# Substitutions in a minibinder against a DUF4138 domain-containing protein

The target was a DUF4138 domain-containing protein from Bacteroidales.

Target sequence: MVSLFFSPMICAQNYDSEAETVEPMDASVSEYLYVDVYGTGNVKFTMPIDKTITSQGTPVYTQIPVKYGTVPGVGILVTFSVSKYAFITTSDNQTFGISSGEQKQILIKNLSYPQITIQFQN

Starting binder sequence: MSEEYVKKFIKYLEDMIQFFIKNRKELLETGDEKDKNTGFSIKEIDETLEYLYKLKQRYKALLA

Backbone model:
């Protein structure tokens, strides 16, 4: 937990800096959550933004802006649901299944290249 | 920094605060040392909540 994305500018919480220290994320934090979707199905995000991504068998590689949803030193809150059972992996090595209609909320802590992969199983 | 951005970020911070409050409650109910969803202990969750609240207040001040 001593990587550059955990920089003192943002994670030092009790700094006496000017208002500009609450400006946008420093350069070590990605402006996007990268999303890969395999198989056939829909994933609906409500955090960090409202977005539905549909894959029809051909992989979808896309991104969601997280400038409004990243808290440096903490992570990216991701809230989503799926149309069919899917296997999920993340860039910070979370792995789990999610059932159709289940809404899941997770925290992704790799802020340099945050990624979520949704693998629809059929 | 636009007012729309600040308001959206404040709302996101509020949602993140509620996420940690929920995980804190669940962790206390299980009695585990660390939350399986975040890897955080009760102490780490409380430190994070304090940080998020302070950050929320700083962003709210930009709207004044």
């Amino acid at each position: 937990m001593v990587s550059l994305f955990f920089s003192p500018m943002i994670c030092a919480q009790n700094y006496d800096s000017e208002a500009e220290t609450v400006e946008p994320m420093d350069a070590s934090v990605s402006e996007y959550l990268y999303v890969d979707v395999y198989g056939t199905g829909n994933v609906k995000f409500t955090m960090p933004i409202d977005k539905t991504i549909t894959s029809q068998g051909t992989p979808v590689y896309t991104q969601i802006p997280v400038k409004y949803g990243t808290v440096p030193g903490v992570g990216i809150l991701v809230t989503f649901s799926v149309s069919k059972y899917a296997f999920i992996t993340t860039s910070d090595n979370q792995t789990f299944g999610i059932s159709s209609g289940e809404q899941k909320q997770i925290l992704i802590k790799n802020l340099s290249y945050p990624q979520i992969t949704i693998q629809f199983q059929n | 920094m636009s007012e729309e951005y600040v308001k959206k970020f404040i709302k996101y911070l509020e949602d993140m605060i509620q996420f940690f409050i929920k995980n804190r409650k669940e962790l206390l109910e299980t009695g585990d040392e660390k939350d399986k969803n975040t890897g955080f202990s009760i102490k780490e969750i409380d430190e994070t909540l304090e940080y998020l609240y302070k950050l929320k207040q700083r962003y709210k001040a930009l709207l004044a």

All structures and changes in binding described here were predicted by computer, not measured in the laboratory.

Step 1. The starting binder served as the template for K54R, which replaced a helix 2 lysine that had no lasting contact with the target. The substitution was predicted to be harmless, and the template was kept. Arginine preserved the charge and likewise found no regular partner.

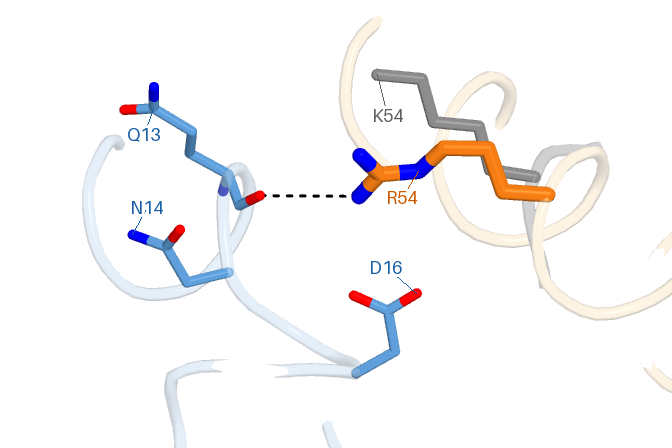
K54R near target Q13, N14 and D16, with the old side chain gray, the new one orange and target residues blue. In every panel, a dashed line is a polar contact in that particular model; a bond that most other predictions lack is treated as absent in the text.

Step 2. F9Y added a hydroxyl to a helix 1 ring that lay against target Y68 and V71. The variant scored level with the template and was set aside. Tyrosine kept the Y68 contact and exchanged packing on V71 for a hydrogen bond to the backbone of target T70, apparently an even trade.

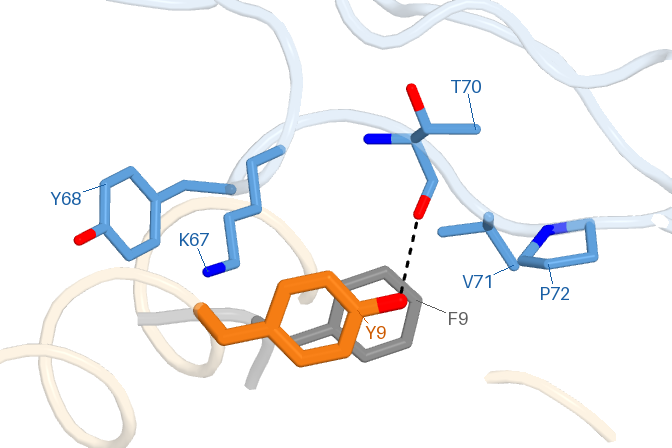
F9Y with target K67, Y68, T70, V71 and P72.

Step 3. Y51F+L55R altered helix 2, where Y51 rested on target V71 and V74 and L55 grazed V71. Predicted binding held steady, and neither substitution was kept. F51 met target M9 and V71, while R55 brushed V71 and P72. Binder Y12 gained target P48 but lost Y68 and V71, so contacts seemed merely redistributed.

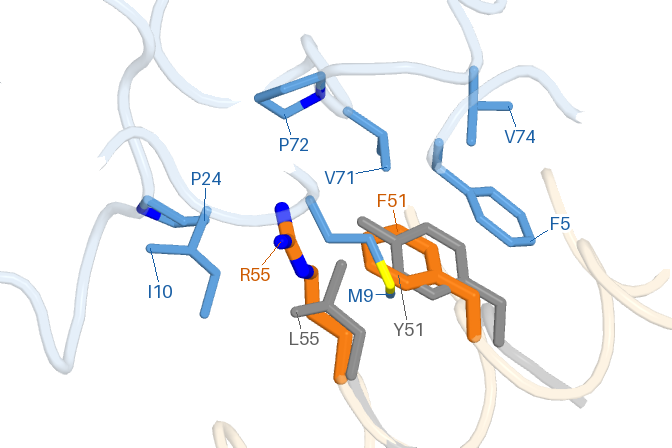
Y51F+L55R with target residues including M9, V71, P72 and V74.

Step 4. F20Y changed a helix 1 ring that touched target V74 and L107. The variant was a poorer predicted binder and was dropped. It could not be placed reliably on the target; a hydroxyl may have been costly to bury beside two aliphatic side chains.

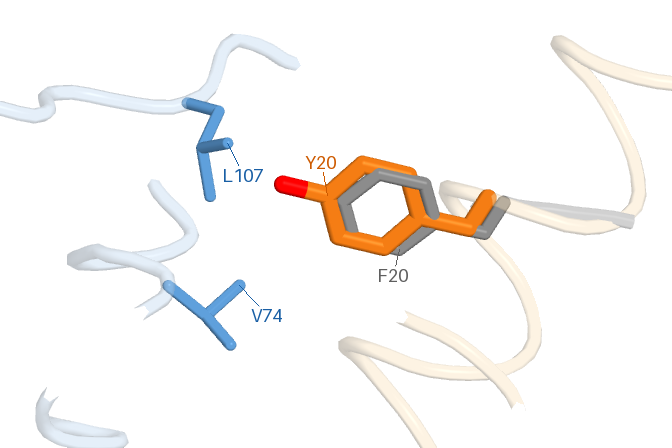
F20Y overlaid on the template's pose, with target V74 and L107.

Step 5. L52Y enlarged a helix 2 residue in glancing contact with target V71 and V74. The modelled interaction got weaker, so leucine stayed. No dependable binding arrangement emerged, perhaps because the space was too tight or too nonpolar for tyrosine.

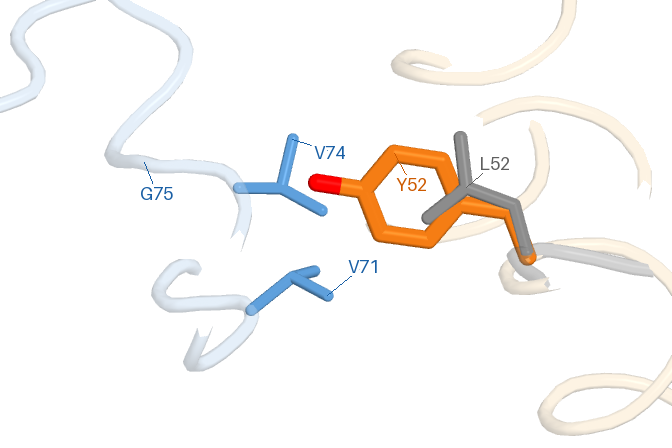
L52Y overlaid on the template's pose, with target V71, V74 and G75.

Step 6. Y59D replaced a ring late in helix 2 that leaned on target V22. Expected affinity was about the same, and the template stood. Aspartate made no persistent contact and the binder shifted, suggesting that the V22 contact had been dispensable.

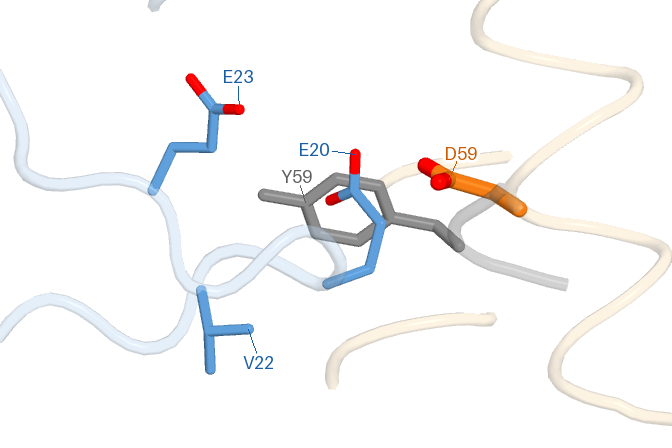
Y59D with target E20, V22 and E23.

Step 7. Y5W+L52V involved both helices: Y5 lay against target Y68, and L52 skimmed target V71 and V74. The pair was predicted to be neutral and was not adopted. W5 still met Y68 and V52 still grazed V71, although binder Y12 lost its contact with Y68. The smaller valine seemed easier to accommodate at position 52 than tyrosine had been.

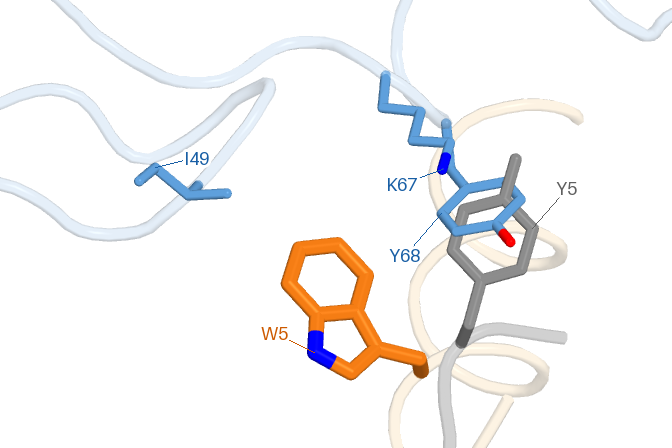
Y5W with target I49, K67 and Y68.

Step 8. L55A+R58K changed two helix 2 residues with only faint contacts, L55 to target V71 and R58 to target Y15, S17, E18 and T21. The modelled interaction hardly changed, leaving the template in place. Neither new residue engaged the target steadily, binder F40 lost target K109, and binder Y51 lost target V74. The two replaced side chains probably contributed little.

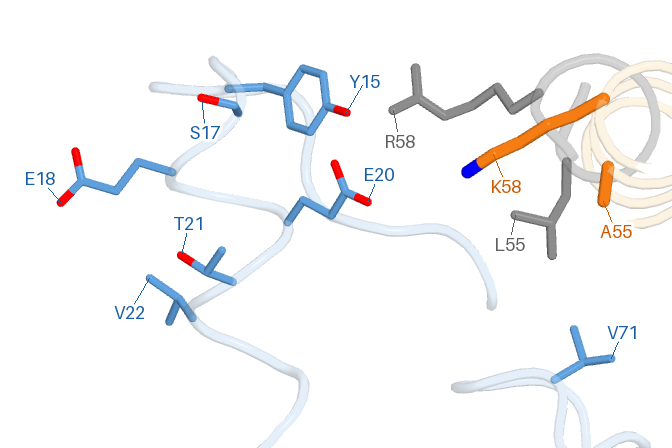
L55A+R58K with target residues including Y15, S17, E18, T21 and V71.

Step 9. R58E reversed the charge of the same arginine, which brushed target Y15, S17, E18 and T21. It scored alongside the template and was not retained. Glutamate had no stable partner, the pose moved, and binder Y12 lost target Y68. Any attraction between the arginine and target E18 thus appeared unimportant.

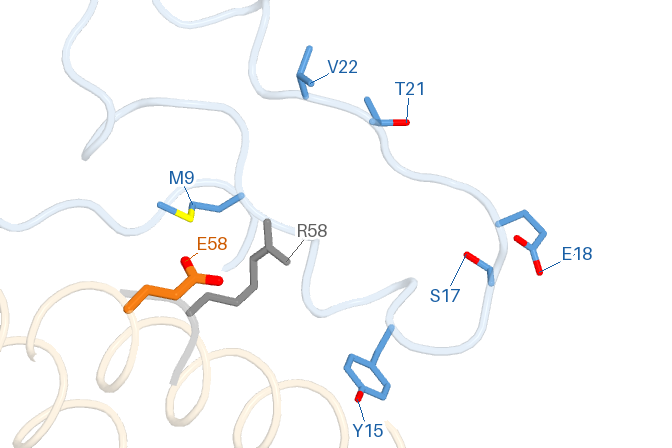
R58E with target residues including Y15, S17, E18 and T21.

Step 10. Q18S shortened a helix 1 residue with no sustained target contact. It was predicted to be harmless, and the template remained. Serine was equally unengaged, as would fit a position outside the interface.

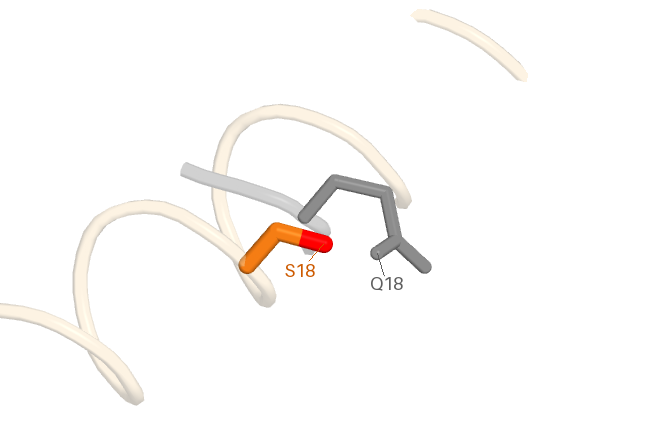
Q18S, with no target residue near enough to be drawn.

Step 11. Y12T replaced a helix 1 tyrosine that touched target M47, Y68, G69, V71 and L77 and hydrogen-bonded to the backbones of G69 and L77. The variant scored far above the template and took its place. Threonine packed against target Y68 and G69 and hydrogen-bonded to the Y68 backbone, while binder F9 lost its contact with Y68. The shorter side chain may have let the helix settle more comfortably against this target loop, though the contacts alone did not explain so large a gain.

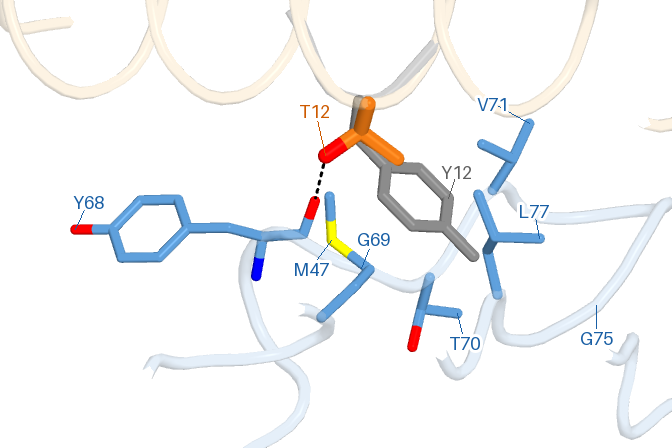
Y12T with target residues including M47, Y68, G69, V71 and L77.

Step 12. F20Y+Y51D altered a ring on each helix. F20 touched target V74 and L107, while Y51 now met target F6, A19 and V74 and hydrogen-bonded to the P72 backbone. The pair was expected to reduce affinity greatly and was discarded. The bound arrangement was uncertain. F20Y had already been unfavorable alone, and a carboxylate among nonpolar neighbors may have added to the cost, but the shares could not be separated.

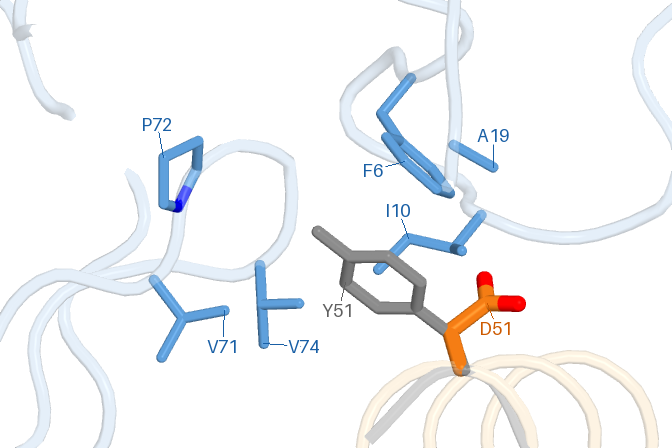
Y51D overlaid on the template's pose, with target residues including F6, A19, P72 and V74.

Step 13. F40D placed an acid in the loop between the binder's helices, where phenylalanine lay against target K109. The result was a much poorer predicted binder, and F40 stayed. No reliable pose was obtained. A salt bridge to the lysine might have seemed plausible, but the ring probably supplied packing or loop support that aspartate could not.

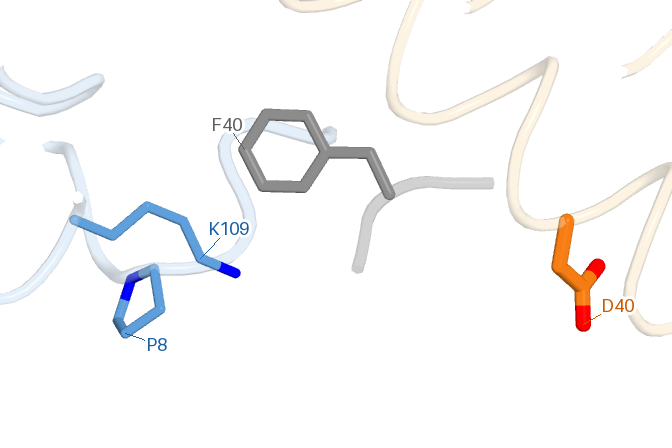
F40D overlaid on the template's pose, with target P8 and K109.

Step 14. M16F exchanged a helix 1 methionine that contacted target V71, V74 and L77. The substitution was predicted to be helpful and entered the template. The binder shifted, and phenylalanine kept all three partners while adding target G69, T70, G75 and I76. A broad, rigid ring likely filled this junction of loop and strand better than a slender, flexible chain.

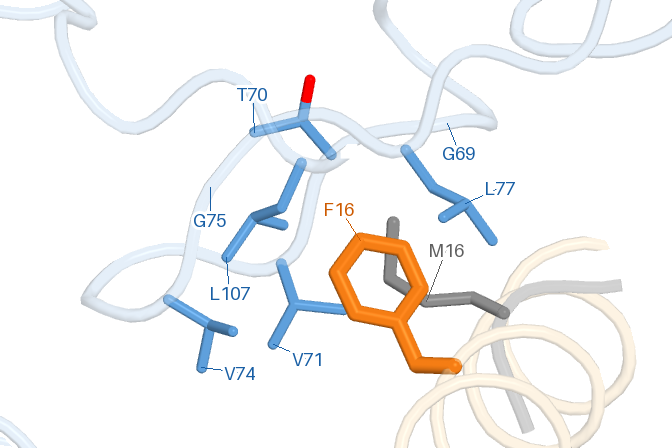
M16F with target G69, T70, V71, V74, G75, L77 and L107.

Step 15. F40G+L55P changed the loop phenylalanine, now against target L107 and K109, and the helix 2 leucine that grazed target V71. The modelled interaction got much weaker, and both were rejected. The binder's placement could not be trusted. Glycine may have loosened the loop while removing its packing, and proline may have disrupted the helix; either could have been responsible.

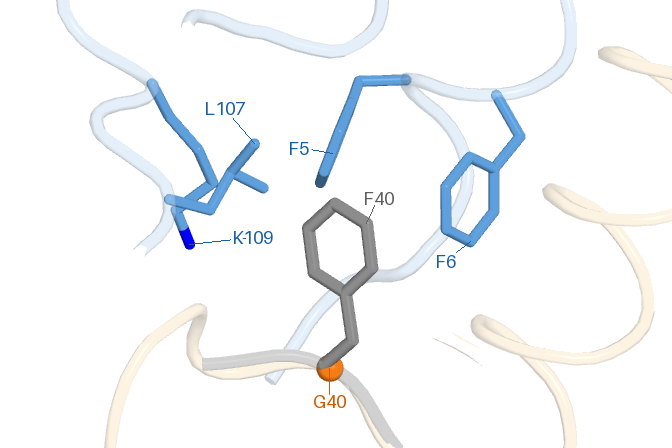
F40G overlaid on the template's pose, with target F5, F6, L107 and K109.

Step 16. L13A+I45V trimmed L13 in helix 1, which touched target V71, and I45 in helix 2, which had no regular target partner. Predicted affinity barely moved, and the template was unchanged. Neither smaller residue held a contact, so the packing of L13 appeared expendable.

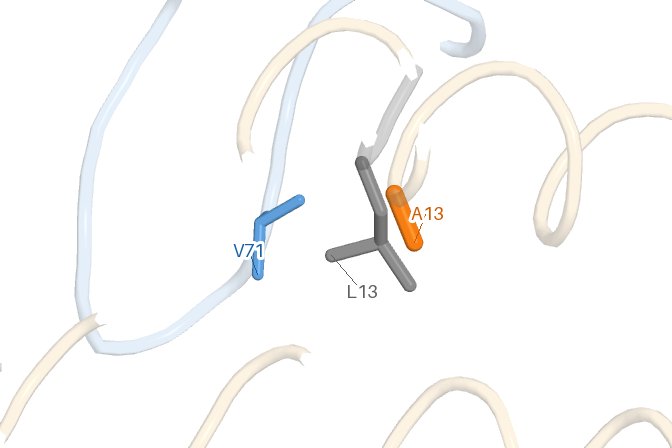
L13A with target V71.

Step 17. K8L+F20W replaced two helix 1 residues, K8 against target Y68 and F20 against target V74. The combination was predicted to be very harmful and was not carried forward. No convincing complex was modelled. Crowding by tryptophan would agree with the earlier result for tyrosine at position 20, but an effect of K8L could not be excluded.

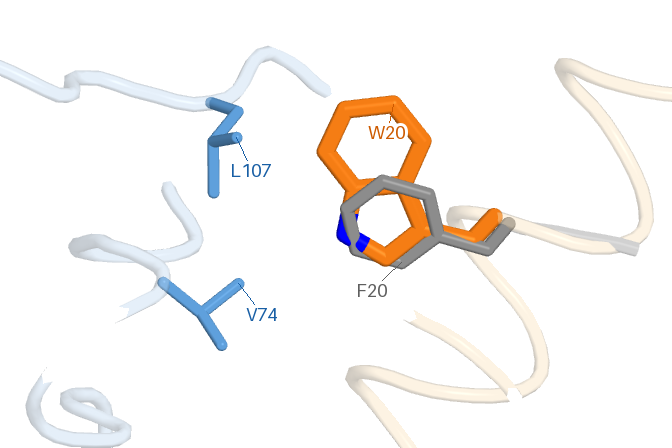
F20W overlaid on the template's pose, with target V74 and L107.

Step 18. D15S+T48I changed a helix 1 aspartate that lightly touched target M47 and L77 and a helix 2 threonine that rested on target V74. The pair was expected to enhance affinity and was adopted. S15 and I48 kept the same partners, and binder F16 gained target L107. Removing a charge beside nonpolar residues and giving V74 a more hydrophobic neighbor were both plausible causes, but neither was tested alone.

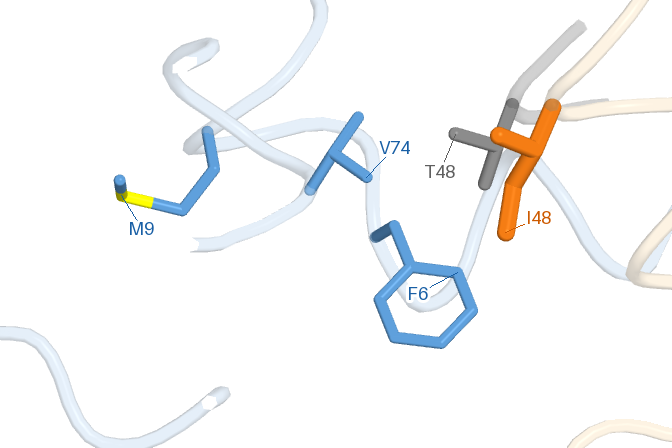
T48I with target F6, M9 and V74.

The best design overall carried Y12T+D15S+M16F+T48I. It was a far better predicted binder than the starting design, and its interface was modelled with confidence.

Final binder sequence: MSEEYVKKFIKTLESFIQFFIKNRKELLETGDEKDKNTGFSIKEIDEILEYLYKLKQRYKALLA

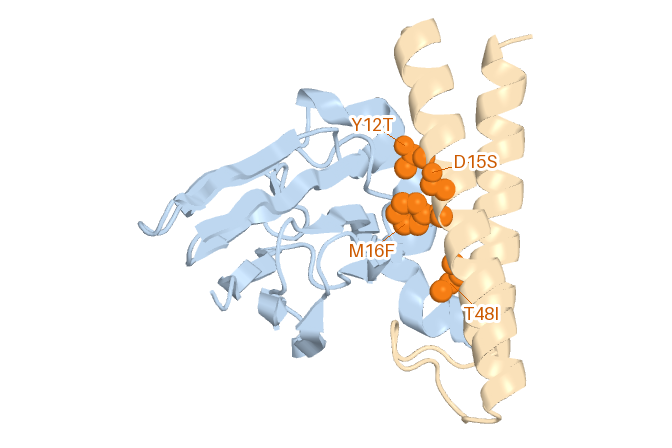
The final complex, with the target pale blue, the binder pale orange and side chains that differ from the start as orange spheres.

The predictions favored a largely nonpolar binder face over target V71, V74, L77 and L107. Phenylalanine suited its center at position 16, flanked by binder F19 on target L77 and Q105 to L107, F9 on target V71, and F20 on target V74. At position 12 they preferred threonine, hydrogen-bonded to the backbone of target Y68, to a bulky tyrosine, while binder Y5 and K8 also packed against Y68. From helix 2, I48 and Y51 covered target V74, with isoleucine at 48 and uncharged serine at 15 favored as a pair. The binder's loop held target K109 through the F40 ring and a backbone hydrogen bond from T38.

The predictions disfavored tyrosine at binder positions 20 and 52 and aspartate at 40. Tryptophan at 20, leucine at 8, glycine at 40, aspartate at 51 and proline at 55 were also suspect, although each was tested only within a pair. The substitutions tried at positions 18, 54, 58 and 59 made little difference to modelled binding.